Student: The site on this target, a lysozyme inhibitor LprI N-terminal domain-containing protein from Pacificibacter, mixes oily side chains with acidic ones across helices and loops. How does a 91-residue minibinder cover the first kind while accommodating the second?

The target is: MKRLVFIGVLALMPSTGFADDAVLPPQEQVETCLMSQAQSGGPSISCINEAQGSCIQFISDAPQAALLCFLDAQKVWTNYIGARMDFVLEKGGDDLAAVAGIEVKFDLLQNKLQCQRMSELTMLRAAPTEQTQITAARCDATANGLVFAKLVAQSENLK

The starting binder, our current lead, is: MEELLEKALKIIRPYMRKGLSFSPEAKARIKEIAEKAGEDNVEELKEEMVKIAKEEGVTDEKGPIALGMILAIGKNPEAVEALIKEYEKES

Backbone model:
Amino acid sequence: MKRLVFIGVLALMPSTGFADDAVLPPQEQVETCLMSQAQSGGPSISCINEAQGSCIQFISDAPQAALLCFLDAQKVWTNYIGARMDFVLEKGGDDLAAVAGIEVKFDLLQNKLQCQRMSELTMLRAAPTEQTQITAARCDATANGLVFAKLVAQSENLK
Amino acid sequence: MEELLEKALKIIRPYMRKGLSFSPEAKARIKEIAEKAGEDNVEELKEEMVKIAKEEGVTDEKGPIALGMILAIGKNPEAVEALIKEYEKES
């Protein structure tokens, strides 16, 4: 076991290449932030905003880049949710994963509807602008990030 | 058109994630230069962006091209295409 673990771990280092293609920090870094905030009583949205800092920094200077960045961030959060759901299944078993999956699905739908409602209210008052599009994309990405944060919090006792 | 944006996005993602610590003044200069890029001038314009980056303490030669793509994306497809080709050349 000891000898195989050393050899196997070194040979599997290439699996970290996914992080190089993402606009967000690695999942483990975000989880560390979330757990630190939970321990200190701080809000989980701080970690989501920090993770999306790459996108936020370009809202004023490069609005099209910011828009694309938030659309990508939404996809990356979905991947992190999926990876965390796999962890819940592996460590928590079928029944826990089934309950968590139902809640994730409900949360994603509820948050998407809320972002759509806010976008519709904005468009009733003014024609959409580039900044309106960015705000909508940021809403969708942040919503997915908060679903991930909730899933992490609900599964933090699994090891 | 969508293909061009996907290609640019693959290149710029790591630079967006790292965050490019350029002053607002340097970003504005690089944006103006990058938006004028084309096949005939992109190598010269790269040299200008690299000089501005050195003034900001950045010695990476590919980072300024990527910042130019970020700042020009959605404005001038020809410029973005020229910057992609220059980025993909050996550094």

Tutor: We can compare mutants of the binder to see. Every structure and binding effect here is predicted, with nothing made or measured.

Student: Take leucine in place of Arg13, in the binder's first helix. The arginine touches target Val23 and forms a salt bridge with Asp72. How does this mutant compare with the current lead?

Tutor: It is predicted to bind more weakly. Leucine keeps the Val23 contact but cannot pair with the acid, which probably explains the loss.

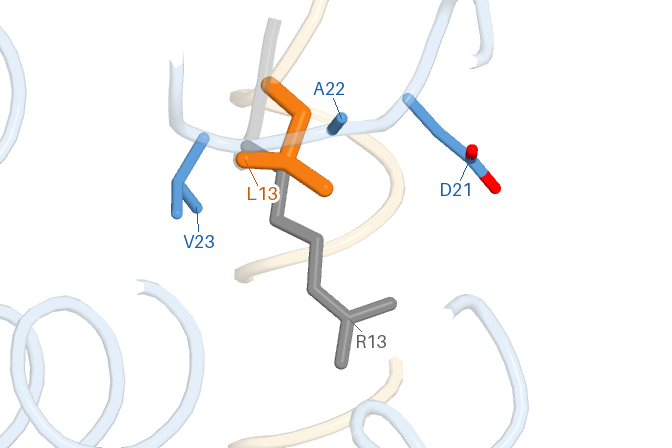
Leucine in place of Arg13 near target Asp21, Ala22 and Val23, with the old binder overlaid on the new pose (old side chain gray, new orange, target blue). Only one of the repeated predictions is pictured each time, with dashes for its possible hydrogen bonds; the description keeps to bonds found in a majority of the models.

Student: Would isoleucine in place of both Arg17 and Leu20 tighten or loosen the grip? In that same helix, Arg17 pairs with target Asp20, hydrogen-bonds to Ala19's backbone and lies against Ala22, Val23 and Leu24. Leu20 has no steady contact.

Tutor: Loosen it greatly, by prediction, leaving no reliable bound arrangement. Losing arginine's reach and charge is a plausible cause, though the two mutations cannot be separated.

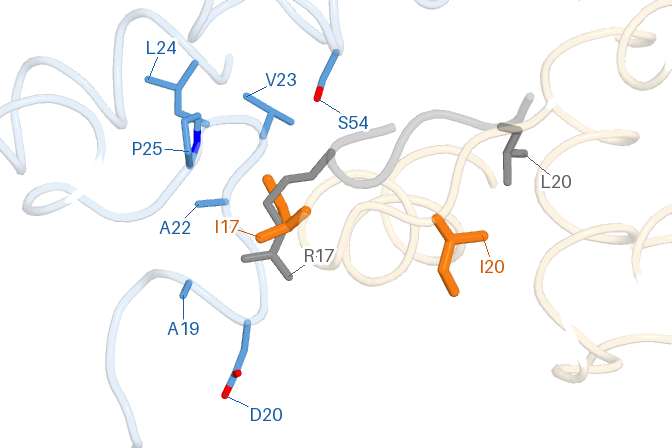
Isoleucine in place of Arg17 and Leu20, with target Ala19, Asp20 and Ala22 to Pro25.

Student: Is tyrosine in place of Leu9, a first-helix residue resting on target Leu68, worse for binding?

Tutor: No, it is predicted to be better, and this mutant becomes the current lead. Tyrosine touches target Leu68, Cys69 and Asp72 and hydrogen-bonds to Asp72, while binder Arg13 and Arg17 gain bonds to the target's backbone. The broader ring probably covers more surface.

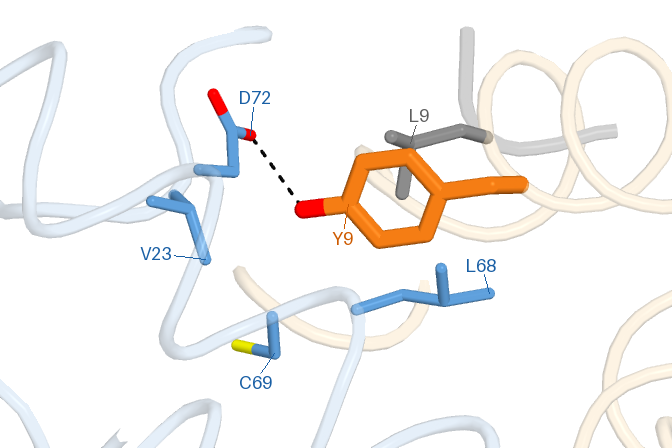
Tyrosine in place of Leu9, with target Leu68, Cys69 and Asp72.

Student: Does affinity gain from asparagine in place of that Tyr9, with leucine in place of Ile12, which only grazes target Ala65?

Tutor: No, predicted affinity falls sharply, and the model cannot place the binder with confidence. Small, polar asparagine probably leaves target Leu68 uncovered, although Leu12 may contribute.

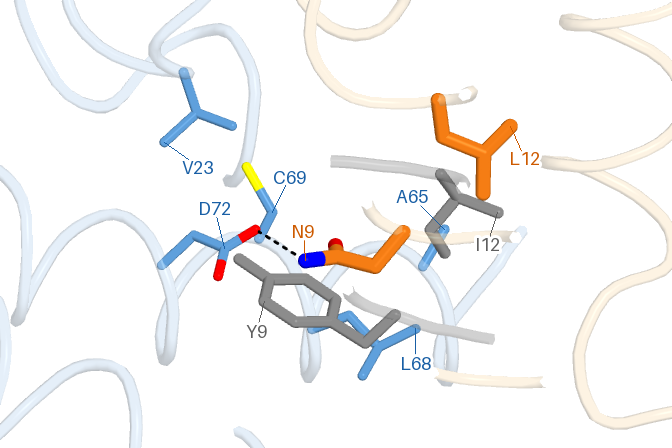
Asparagine in place of Tyr9 and leucine in place of Ile12, with target Ala65, Leu68 and Asp72.

Student: How would binding shift with phenylalanine in place of Met16 and leucine in place of Met49? Met16, in the first helix, touches target Phe58, Ala65 and Cys69, with a backbone hydrogen bond to Gln57. Met49, in the third, has no regular partner.

Tutor: It is expected to strengthen, and both mutations enter the current lead. Phe16 keeps those contacts and adds target Val23 and Ser54, though binder Lys27 loses its salt bridge to target Asp61. Leu49 stays off the interface, so the ring filling an oily hollow is the likelier cause, but no mutant isolates it.

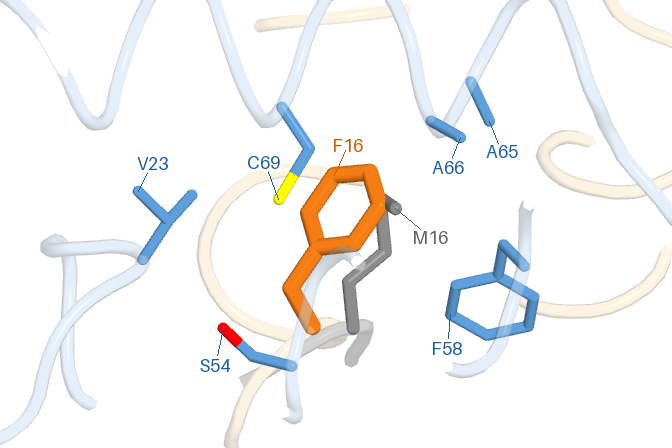
Phenylalanine in place of Met16, with target Val23, Ser54, Phe58, Ala65 and Cys69.

Student: Does asparagine in place of Pro14 disrupt association? This first-helix proline just brushes target Asp20 and Asp21.

Tutor: Yes, severely in the prediction, with no dependable complex. Such faint contacts do not explain that. Proline may shape the helix between binder Arg13 and Arg17.

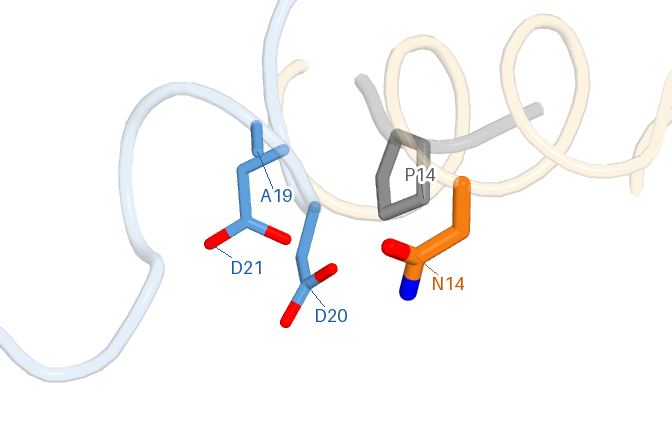
Asparagine in place of Pro14, with target Ala19, Asp20 and Asp21.

Student: Consider phenylalanine in place of Arg17 and alanine in place of Ile70. Arg17 now lies along target Ala22 to Pro25, pairs with Asp20 and bonds to Leu24's backbone. Ile70, in the fourth helix, meets target Phe58. How does the mutant compare?

Tutor: It is modelled as binding far more weakly, with no settled position. Phenylalanine cannot make arginine's polar bonds, and alanine offers Phe58 little, so either could be responsible.

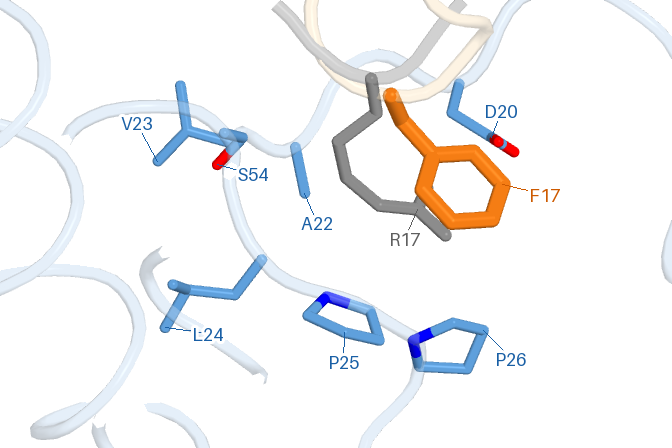
Phenylalanine in place of Arg17 near target Asp20 and Ala22 to Pro26, with the mutant overlaid on the earlier pose.

Student: With those same Arg17 contacts at stake, would glutamine in place of Arg17, plus alanine in place of the lightly touching Pro14, tighten or loosen the grip?

Tutor: The predicted grip is much looser, and the placement uncertain. Glutamine is polar but shorter and uncharged. Since replacing Pro14 alone is also costly, we cannot assign the blame.

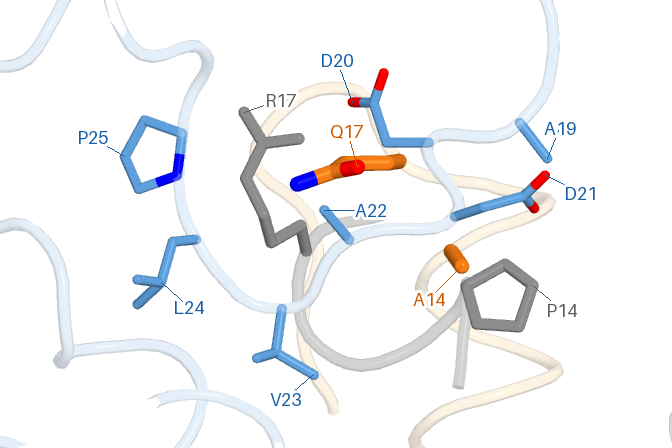
Glutamine in place of Arg17 and alanine in place of Pro14, overlaid on the earlier pose near target Ala19 to Pro25.

Student: Is binding worse with glutamine in place of Lys18 and valine in place of Ile70? Lys18, in the first helix, touches target Ala19, and Ile70 touches Phe58.

Tutor: Yes, it is predicted to be worse. Gln18 has no lasting contact, while Val70 still reaches Phe58. Elsewhere, binder Tyr9 and Leu20 gain contacts, but Arg17 and Ile73 each lose one. Shorter side chains may let the binder settle less snugly.

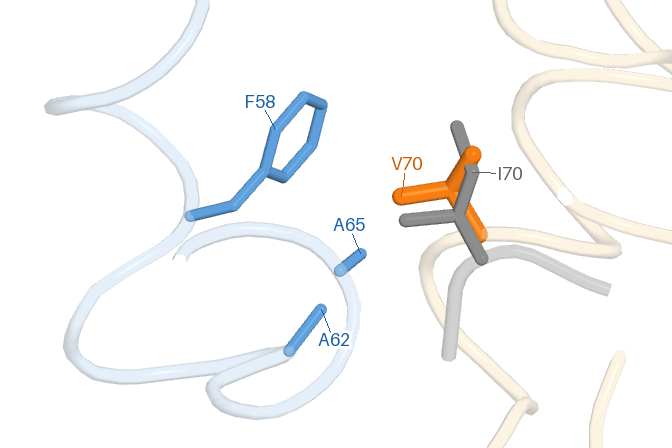
Valine in place of Ile70, with target Phe58, Ala62 and Ala65.

Student: Is tryptophan in place of Arg13 a gain for affinity? The arginine now bonds to target Asp21's backbone as well as pairing with Asp72.

Tutor: No, computed affinity drops steeply, and no convincing complex forms. Like leucine, tryptophan lacks the charge, and its bulk may explain the greater cost.

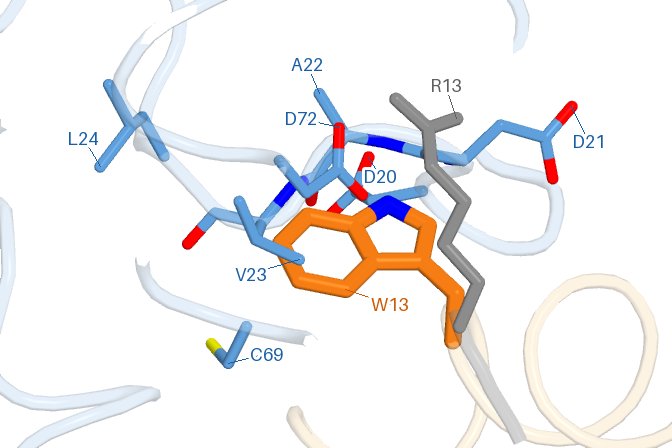
Tryptophan in place of Arg13, overlaid on the earlier pose near target Asp21, Val23 and Asp72.

Student: How would binding shift with tyrosine in place of Phe16 and serine in place of Ile73? Phe16 sits among target Val23, Ser54, Phe58, Ala65 and Cys69, and Ile73, in a loop, covers target Gln64 and Ala65.

Tutor: The prediction is that it weakens. Tyr16 hydrogen-bonds to target Asp61 but leaves Val23, Ala65 and Cys69, while Ser73 merely skims Ala62. The hydroxyl may draw the ring out of its hollow, though the lost isoleucine could matter as much.

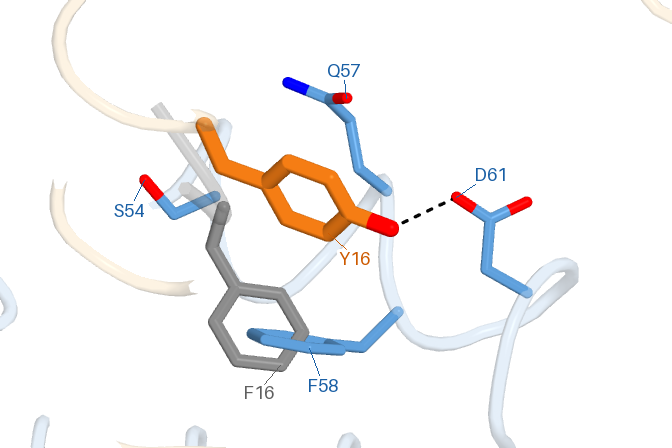
Tyrosine in place of Phe16 near target Ser54, Gln57, Phe58 and Asp61, with the old binder overlaid on the new pose.

Student: Do leucine in place of Phe22, in a loop, and alanine in place of Pro64, in the fourth helix, disrupt association? Neither original residue steadily touches the target.

Tutor: No, predicted association improves, and both join the current lead. The new residues also stay clear of the target. Binder Leu20 and Lys27 gain hydrogen bonds to target Gln57, while Phe16 loses target Ser54 and Arg17 its bond to target Leu24. The effect seems indirect, perhaps an adjustment of the binder's fold.

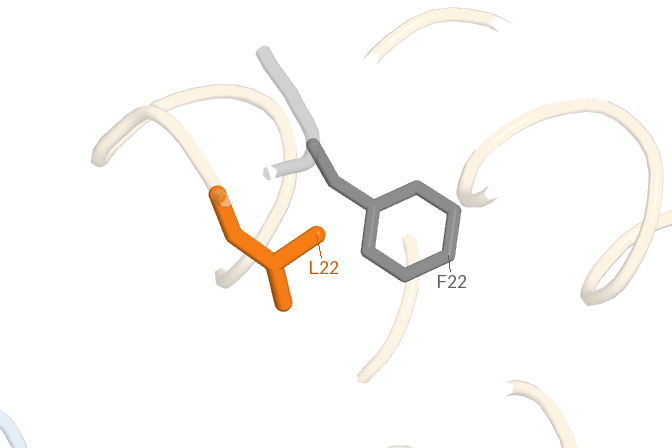
Leucine in place of Phe22, with no target residue close enough to draw.

Student: How does alanine in place of Phe16 compare with the current lead, where the ring touches target Val23, Phe58, Ala65 and Cys69?

Tutor: It is predicted to bind much more weakly, without a trustworthy pose. A methyl group probably leaves that hollow empty.

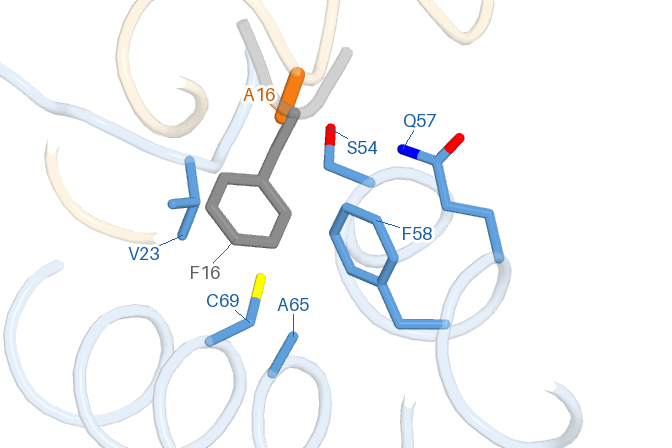
Alanine in place of Phe16, with target Val23, Phe58, Ala65 and Cys69.

Student: Would glutamate in place of Lys27 tighten or loosen the grip? This second-helix lysine hydrogen-bonds to target Gln57 and lies against it and Phe58.

Tutor: Loosen it drastically, the model suggests, with no clear docking position. Glutamate cannot donate that bond, and nearby target Asp61 probably repels it.

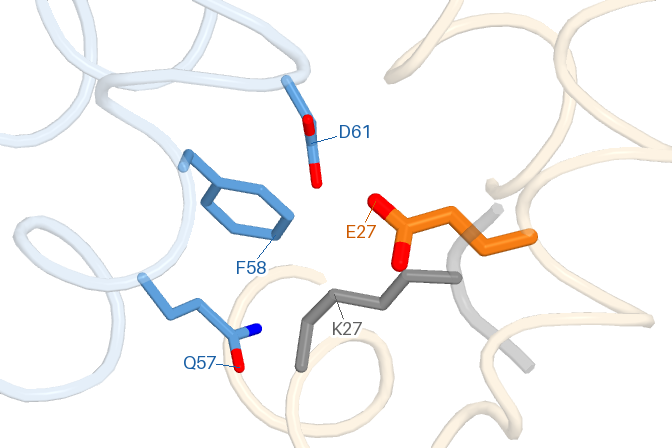
Glutamate in place of Lys27, with target Gln57, Phe58 and Asp61.

Student: Is asparagine in place of Lys27, with tyrosine in place of Ile70, worse? Both original residues touch target Phe58.

Tutor: Yes, far worse by prediction, and the complex is unresolved. Asparagine may be too short to do lysine's job, or tyrosine may crowd Phe58.

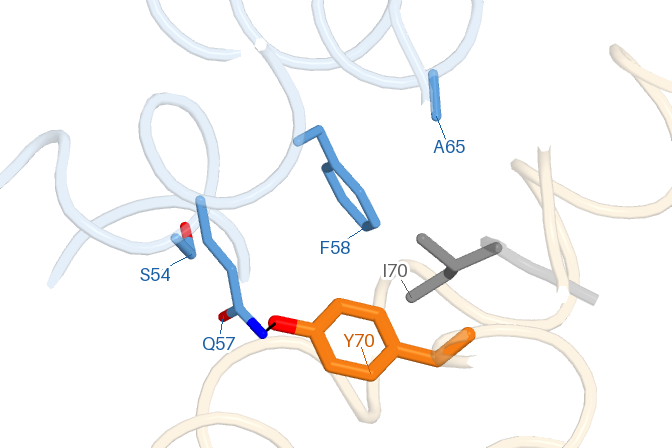
Tyrosine in place of Ile70, with target Gln57, Phe58 and Ala65.

Student: Does affinity gain from tryptophan in place of Phe16, in its hollow, and serine in place of Gly19, a first-helix residue grazing target Gln57 and Phe58?

Tutor: No, modelled affinity falls heavily, and no placement is credible. Both mutations add bulk near Phe58, so either might overfill the space.

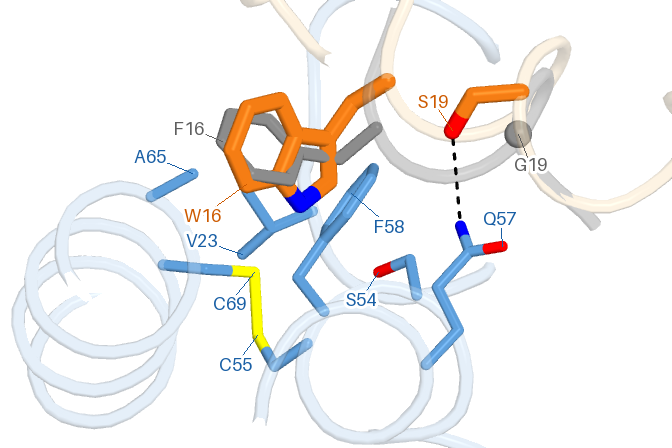
Tryptophan in place of Phe16 and serine in place of Gly19, with target Val23, Gln57, Phe58 and Cys69.

Student: How would binding shift with phenylalanine in place of Tyr9, which touches target Leu68 and Asp72 and hydrogen-bonds to the latter?

Tutor: Predicted binding stays about the same, so the current lead keeps tyrosine. Phenylalanine touches both residues without the hydrogen bond, suggesting that the ring supplies most of the benefit.

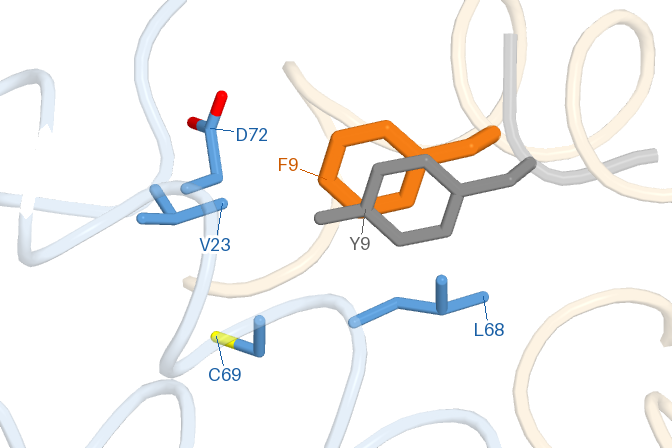
Phenylalanine in place of Tyr9, with target Leu68, Cys69 and Asp72.

Student: Does lysine in place of Leu71, which rests on target Phe58 from the fourth helix, disrupt association?

Tutor: Yes, predicted association suffers greatly. Lys71 hardly reaches target Phe58 or Asp61. Binder Lys27 also stops resting on target Gln57 and Phe58, and binder Lys31 loses its bond to Asp61's backbone. A charge seems to suit this oily spot poorly, even with an acid nearby.

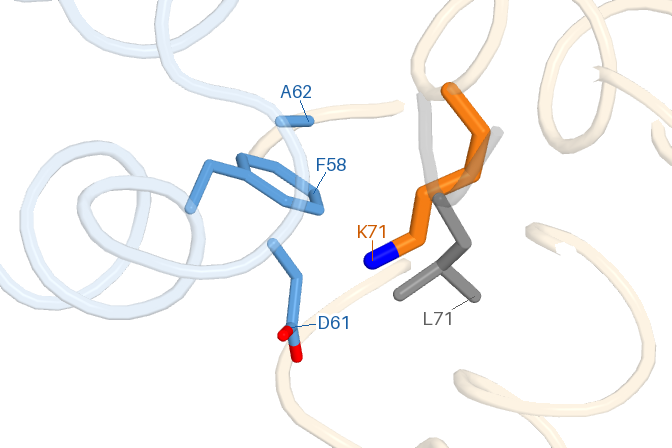
Lysine in place of Leu71, with target Phe58, Asp61 and Ala62.

Student: Which design is best overall?

Tutor: The current lead, carrying Tyr9, Phe16, Leu22, Leu49 and Ala64. It is predicted to bind far better than the starting design, with a confidently modelled interface.

Its sequence is: MEELLEKAYKIIRPYFRKGLSLSPEAKARIKEIAEKAGEDNVEELKEELVKIAKEEGVTDEKGAIALGMILAIGKNPEAVEALIKEYEKES

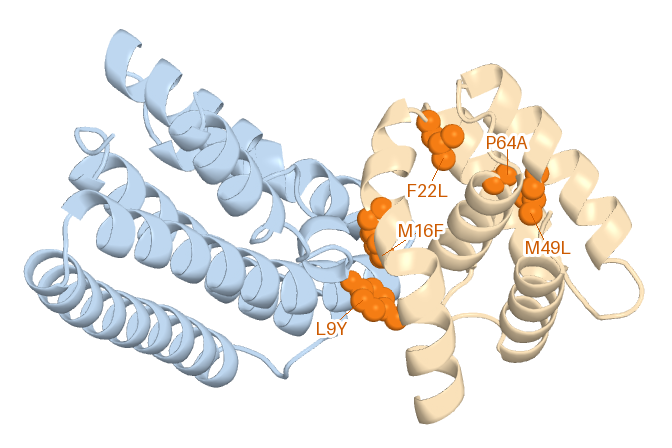
The final complex, with the target pale blue, the binder pale orange and side chains that differ from the start as orange spheres.

Student: So what does this target want from a binder?

Tutor: The predictions favor an aromatic ring at binder position 9 over target Leu68, with the hydroxyl optional, and phenylalanine at 16 among target Val23, Phe58, Ala65 and Cys69. They favor Leu71 against target Phe58, Arg13 paired with target Asp72, and Lys27 beside target Gln57. Arg17 along the target's loop, Ile70 on Phe58 and Ile73 over Gln64 and Ala65 also seem worth keeping, though each changes only alongside another mutation.

They disfavor a small side chain at 16, and possibly a larger or more polar ring there, along with hydrophobic replacements at 13, an acid at 27, lysine at 71 and replacing Pro14. Overall, they favor well-fitted oily side chains on the oily surface, with long basic ones at its polar edges.